The target was a MaoC family dehydratase from Bacillota.

Target sequence: MKPYLLTAKDAEVGTALPALEKPPVTRMQLIRFAGASGDFNPIHTIESVGQEAGLGGVIAHGMLIMGFVGQALTTWVPRAAITKFGVRFSAITRPGDQITVRGELAGKEETEEGTRVKIKVQAVDQKGEVKVKGTCEALLPRA

Starting minibinder sequence: GDGPILWYRFVVAPGAELTDDDIERVDGENALAWILMPNADGSETLDVLTNDPAAAARIEAHLRSRFGDRLTVSVRPASQ

Folding the sequences together gives this model.
């Protein structure tokens, strides 16, 4: 049985996709992400550096939040079906923020190769502030 | 696109902002991915992943026409 995935038959513009809710971002998570990613910029791990940079303290890596967006996308469509992906970072994420990734089907086009779908995706925090806006295109098999 | 898959990094100096029209033009090119990130110093980094060197050239030409010497471009393999 396949997991919940968007199919050409079920694809309808305006469809809200199941949200991905993440636990609050922690400083330990950022430290671990710095190690895993190799991004040791101290604005992500050292409070005084974030203060001196005018950021108000430690901030999360943008790539961590992009990872949340990627996780949501691959629950909606098969990873191999994704043909195009773009994101804009629009606000800083901080320790304590709780990210929800939301998606909506924004386009559907039949082609010789299959059904092309366009998904609008957002990562938003607990206050509704958008941290990432993105688009994803996928080519699904015909129904 | 039939070239190698490369990351093209476009850095726009502080005070020169990429607009929605710039992003829409990039999104319309033959690219596999794009990432736009504001940096702490006020600059913006647009990374574009593509195997189509003509698409990358059109993006660069557009951004150069908009930003001139305030644009810095670098290229790296997708596997780095």
């Amino acid at each position: 049985m396949k997991p919940y995935l968007l199919t050409a038959k079920d694809a309808e513009v305006g469809t809200a996709l199941p949200a991905l809710e993440k636990p609050p971002v922690t400083r330990m998570q950022l430290i671990r992400f710095a190690g895993a990613s190799g991004d040791f910029n101290p604005i992500h791990t050292i409070e005084s550096v974030g203060q001196e940079a005018g950021l108000g303290g430690v901030i999360a890596h943008g790539m961590l939040i992009m990872g949340f967006v990627g996780q949501a996308l691959t629950t909606w469509v098969p990873r191999a079906a994704i043909t195009k992906f773009g994101v804009r970072f629009s606000a800083i994420t901080r320790p304590g923020d709780q990210i929800t990734v939301r998606g909506e089907l924004a386009g559907k086009e039949e082609t010789e190769e299959g059904t092309r779908v366009k998904i609008k995706v957002q990562a938003v925090d607990q206050k509704g502030e958008v941290k990432v806006k993105g688009t994803c295109e996928a080519l699904l098999p015909r129904a | 696109g039939d070239g190698p898959i490369l990351w093209y990094r476009f850095v726009v100096a502080p005070g020169a902002e990429l607009t929605d029209d710039d992003i829409e033009r990039v999104d319309g090119e033959n690219a596999l991915a794009w990432i736009l990130m504001p940096n702490a110093d006020g600059s913006e980094t647009l990374d574009v992943l593509t195997n189509d060197p003509a698409a990358a050239a059109r993006i660069e030409a557009h951004l150069r026409s908009r930003f001139g010497d305030r644009l810095t471009v670098s290229v790296r393999p997708a596997s780095q």

All structures and binding effects described here were computed predictions, not laboratory measurements.

The first variant carried W34N + M37V in the binder's second strand. Trp34 had formed backbone hydrogen bonds with target Phe85 and Val87 and lain against Gly86, Val87 and Arg88, while Met37 touched target Phe89. Versus the starting design, the variant was predicted to be a far weaker binder, so the start remained the current lead. No reliable bound structure emerged. Lost nonpolar packing was a plausible cause, but neither mutation could be singled out.

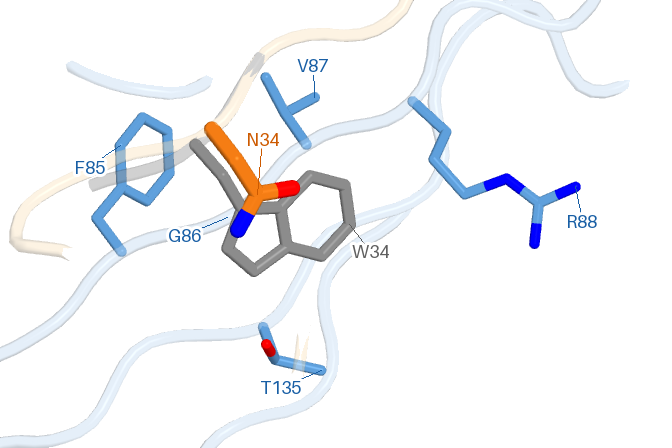
W34N, with the old side chain in gray, the new one in orange, and target Phe85, Gly86, Val87, Arg88 and Thr135 in blue. Each close-up shows one of several predicted models, with close polar atoms joined by dashes; the description keeps to bonds found in a majority of the models.

D20W replaced an aspartate in the binder's first helix that formed a salt bridge with target Arg88. Applied to the current lead, it disfavored predicted binding. The tryptophan rested against target Lys133, which apparently did not repay the lost charge pair. Binder Asp27 also came close to the similarly charged target Glu137.

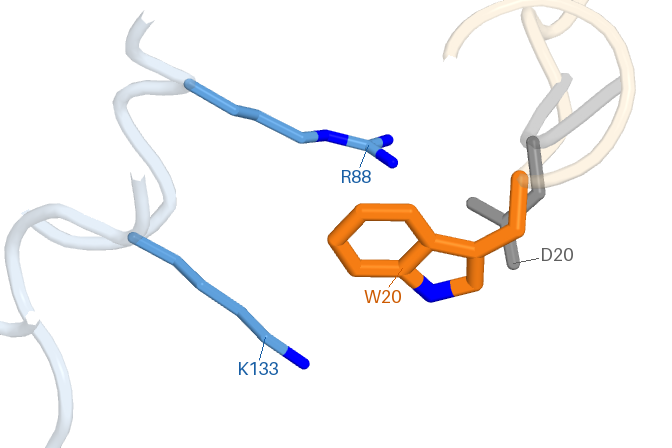
D20W with target Arg88 and Lys133.

W34I exchanged the binder's indole ring, which covered target Gly86 through Arg88, for a branched aliphatic group. Judged against the current lead, the variant's modelled hold was far looser. It could not be placed on the target with confidence, suggesting that a hydrophobic, strand-favoring residue was not enough here.

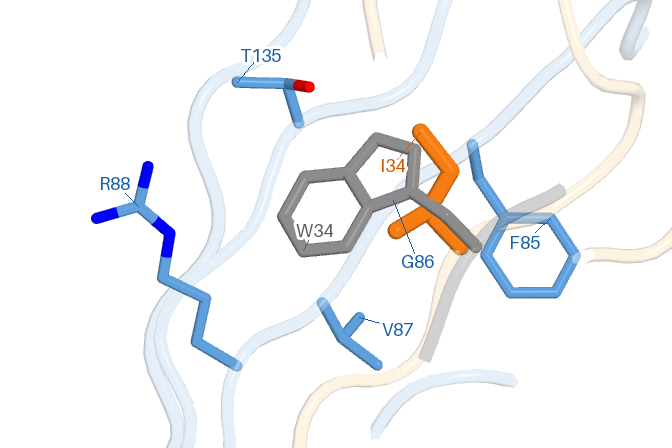
W34I with target Phe85 through Arg88 and Thr135.

I23D + W34L changed the same tryptophan together with binder Ile23, a helix residue that grazed target Arg88. Relative to the current lead, computed binding deteriorated sharply, again with no dependable bound structure. Leucine probably could not reproduce the broad, flat ring, although the new charge at position 23 may also have contributed.

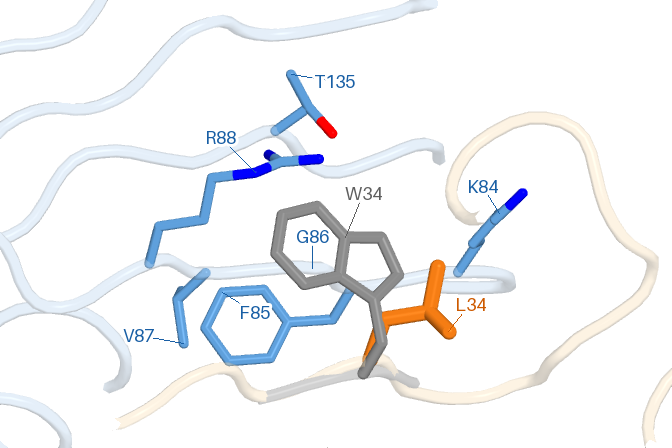
W34L with target Lys84 through Arg88 and Thr135.

The binder was next altered by A33F, at a strand alanine that scarcely reached target Phe85. Its predicted grip stayed about as it was, and the mutation was not kept. The new ring lay against target Met66 and Phe85, a chemically suitable pairing that brought no evident benefit.

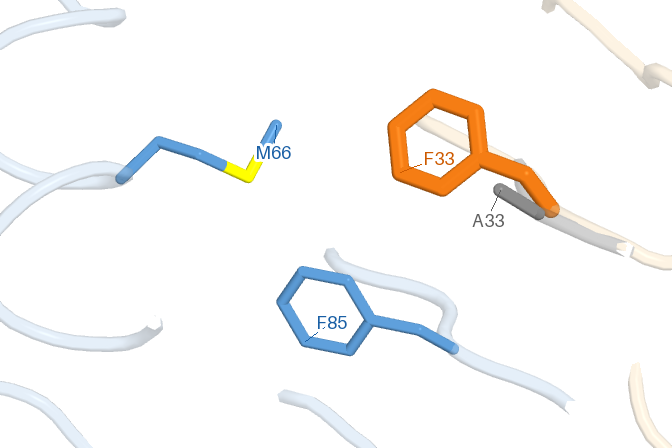
A33F with target Met66 and Phe85.

A31K replaced a binder loop alanine in faint contact with target Lys84. Versus the current lead, this variant was expected to bind more weakly. The two lysines sat close together, and binder Glu29 lost its backbone hydrogen bond to target Lys84. Repulsion between the positive charges probably disturbed the loop.

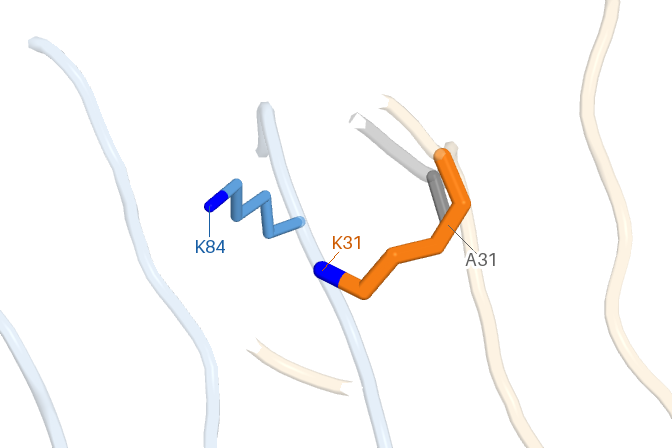
A31K with target Lys84.

L32R changed a binder strand residue whose backbone paired with that of target Phe85. The mutation favored binding in the prediction, and this variant became the current lead. Arg32 made the same backbone hydrogen bond and nothing more, so the contacts did not explain the gain.

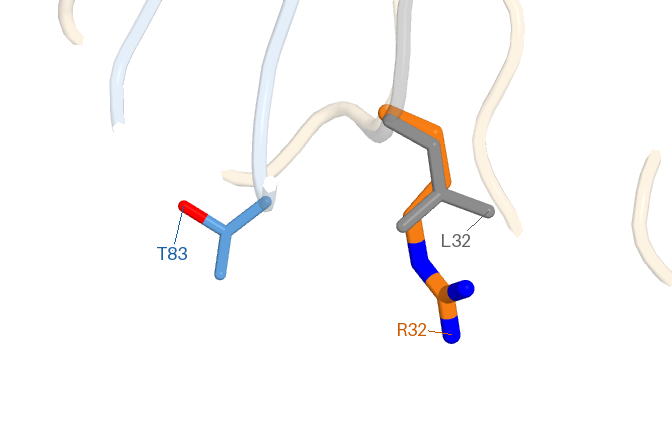
L32R with target Thr83.

A31V enlarged the binder alanine that, in the new lead, brushed target Thr83 and Lys84. The modelled hold was firmer, and the mutation was carried forward with L32R. Valine settled against target Lys84, probably meeting the hydrocarbon part of that side chain without the repulsion a lysine had introduced.

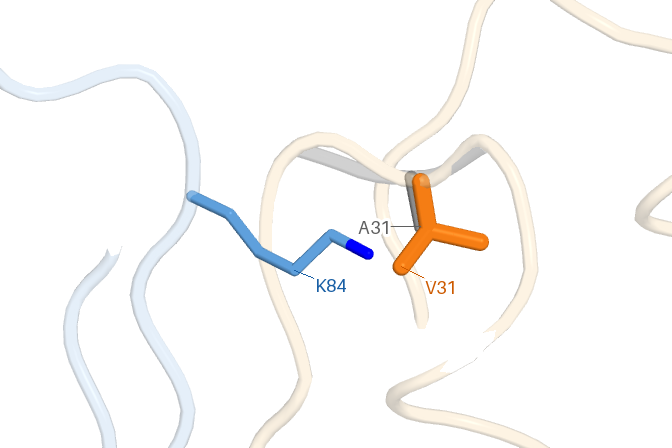
A31V with target Lys84.

A33M + L36A altered two binder strand positions. Ala33 had lightly touched target Phe85, while Leu36 made backbone hydrogen bonds with target Val87 and Phe89 and leaned on Arg88. Relative to the current lead, predicted binding improved, and both mutations were kept. Met33 reached target Met66 and Phe85, and Ala36 preserved the leucine's contacts. Added packing or less crowding near target Arg88 could have helped, but the two effects were not separated.

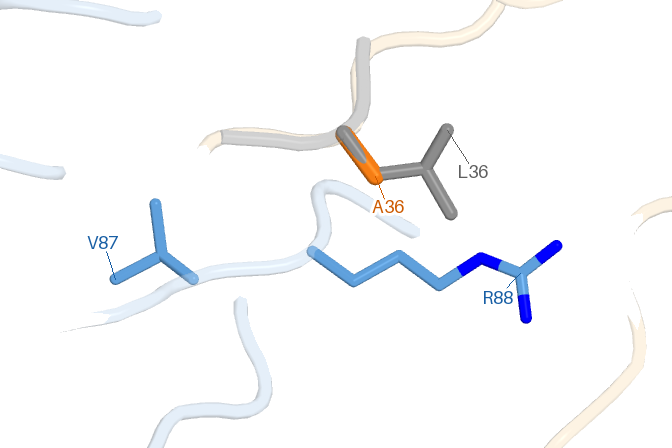
L36A with target Val87 and Arg88.

This updated binder was altered by W34I, again removing the ring that lay over target Gly86 through Arg88. Its computed grip loosened, and Trp34 was retained. Isoleucine kept the backbone bonds to target Phe85 and Val87 but lost the packing. Binder Asp27, Val31 and Met33 also lost contact with target Thr135, Lys84 and Met66, respectively, although binder Asp20 gained a salt bridge to target Lys133. The ring thus appeared to help seat the surrounding interface.

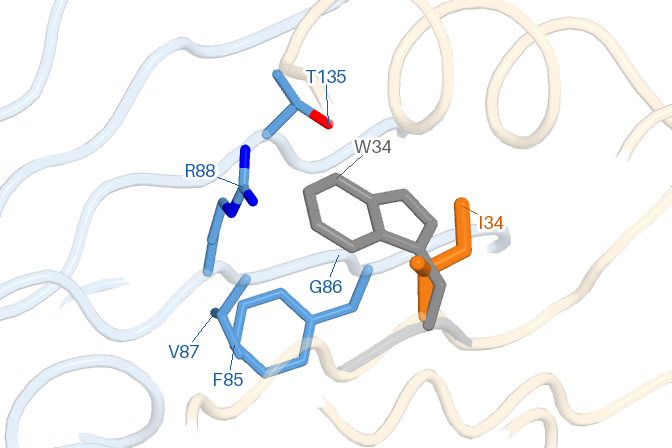
W34I with target Phe85 through Arg88 and Thr135.

L18F changed a binder loop residue that hydrogen-bonded to target Arg88 through its backbone. The variant was predicted to bind about as well as the current lead, which stayed in place. Phe18 kept the bond, as suits a contact made by the main chain, while binder Met33 slipped off target Met66 at no apparent cost.

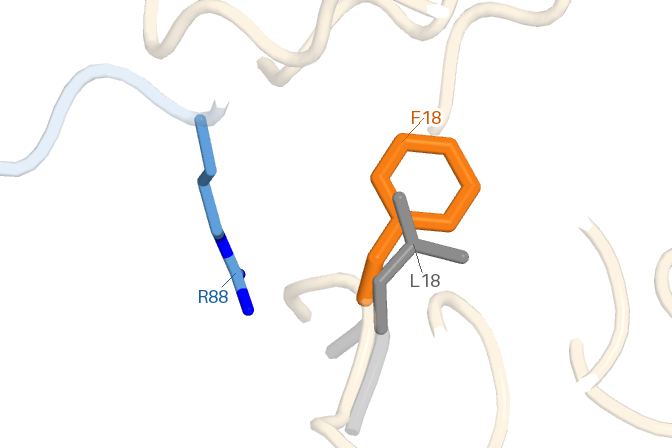
L18F with target Arg88.

M33R put a charged residue in place of the binder methionine resting on target Met66 and Phe85. Applied to the current lead, it was roughly neutral for predicted binding and was not adopted. Arginine only skimmed target Phe85, which suggested that packing from position 33 contributed little.

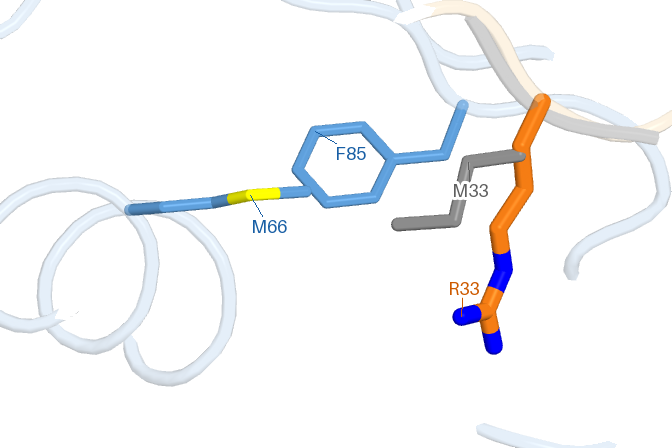
M33R with target Met66 and Phe85.

R32F replaced the binder arginine whose backbone bonded to target Phe85. Judged against the current lead, the modelled hold was neither firmer nor looser, and Arg32 stayed. The backbone bond persisted. Because an uncharged ring served about equally well, positive charge alone was unlikely to explain the earlier advantage over leucine.

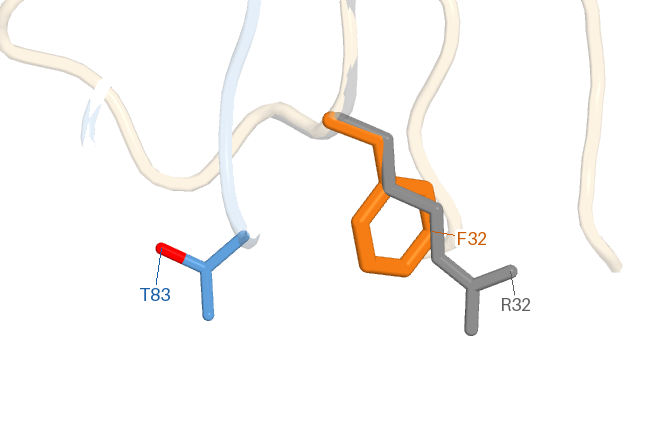
R32F with target Thr83.

L18D + A36Q changed two binder neighbors of target Arg88. Leu18 had bonded to it through the backbone, and Ala36 had sat against it while pairing with target Val87 and Phe89. Computed binding deteriorated greatly, and the lead was unchanged. Gln36 kept the alanine's contacts and added a hydrogen bond to target Arg88, but Asp18 made no lasting contact. Binder Val31 and Met33 lost their packing on target Lys84 and Met66, while binder Asp27 left target Glu137 and rested on Thr135. Either a released loop or extra bulk at position 36 might have outweighed the new bond.

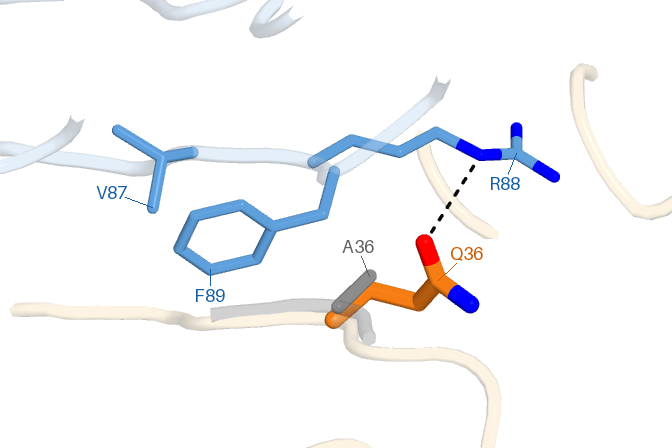
A36Q with target Val87, Arg88 and Phe89.

The binder was then altered by G28R, at a helix glycine in marginal contact with target Lys84. Its expected grip remained much the same, and glycine was retained. Arginine hardly engaged that lysine either, which probably explained why its size and charge were tolerated.

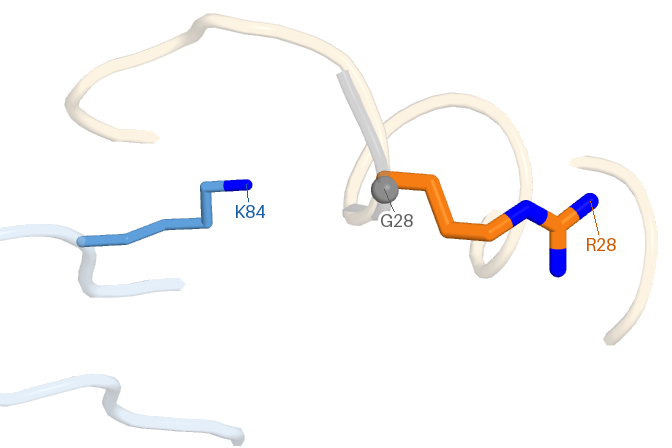
G28R with target Lys84.

L18Q + A36F again replaced the binder leucine bonded to target Arg88 and the alanine lying against it. Versus the current lead, the variant was the weaker predicted binder and was set aside. Phe36 maintained the strand pairing and packing, but Gln18 lost the hydrogen bond. The salt bridge from binder Glu44 to target Arg88 also disappeared, as did the contact of binder Met33 with target Met66. Disruption around Arg88 was a likely cause, though either mutation could have been responsible.

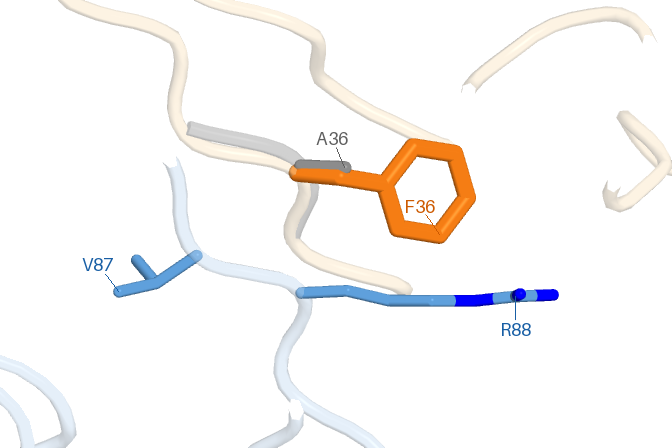
A36F with target Val87 and Arg88.

E29K reversed the charge of a binder loop residue that made a backbone hydrogen bond to target Lys84. It disfavored modelled binding and was not kept. Lys29 lost the bond, and binder Val31 lost its packing. Binder Asp27 switched its salt bridge from target Lys118 to Lys84, to which binder Gly28 gained a backbone bond. The positive charge seemed to push this region into a less favorable arrangement.

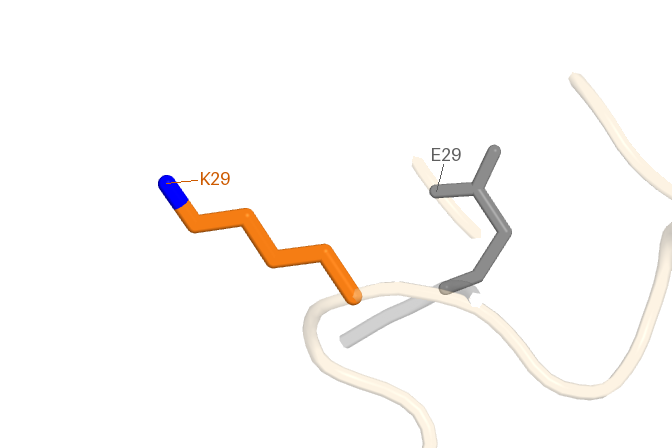
E29K, with no target residue near enough to be drawn.

E29D shortened the same binder glutamate, bonded to target Lys84, while preserving its charge. Relative to the current lead, predicted binding persisted essentially unchanged, and Glu29 stayed. Aspartate retained the backbone bond, suggesting that charge mattered more here than length.

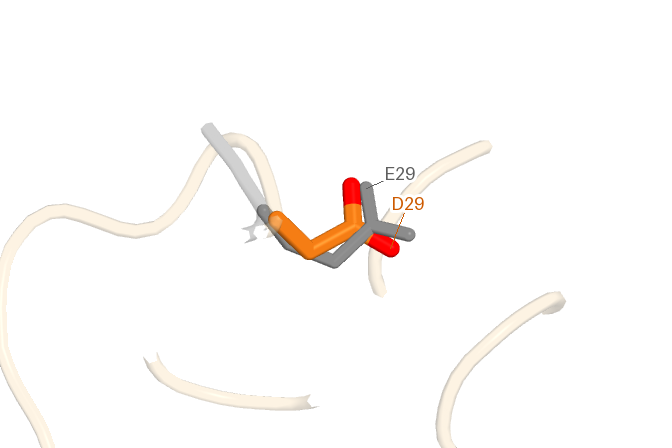
E29D, with no target residue near enough to be drawn.

The best design overall carried A31V + L32R + A33M + L36A and was predicted to bind far better than the start.

Its sequence was: GDGPILWYRFVVAPGAELTDDDIERVDGENVRMWIAMPNADGSETLDVLTNDPAAAARIEAHLRSRFGDRLTVSVRPASQ

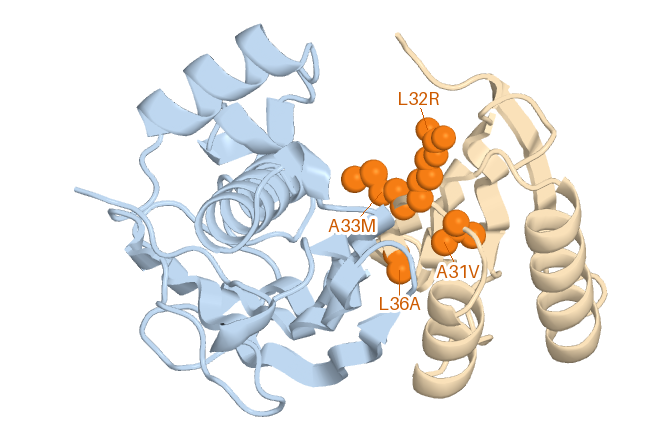
The final complex, with the target in pale blue, the binder in pale orange and the side chains that differ from the start as orange spheres.

Taken together, the predictions favored a binder strand that paired its backbone with target Phe85, Val87 and Phe89 through positions 32, 34 and 36. Tryptophan at binder position 34 was the clearest side-chain preference, as every variant lacking it fared worse. Binder Ile35, Met37 and Pro38 supplied nonpolar packing around target Phe89, although none was tested alone. Arginine or phenylalanine suited position 32, and position 33 was permissive. Alanine was the best-supported choice at 36, with the caution that this position only ever changed alongside another.

Around that strand, the predictions favored accommodating the target's positive charges. Target Arg88 was met by binder Asp20 and Glu44 and by the backbone of residue 18, where leucine or phenylalanine served. Target Lys84 was best matched by valine at binder position 31 and an acidic residue at 29, while binder Asp27 paired with target Lys118. The binder changes to avoid were a smaller side chain at 34, loss of the salt bridge at 20, and lysine at 29 or 31.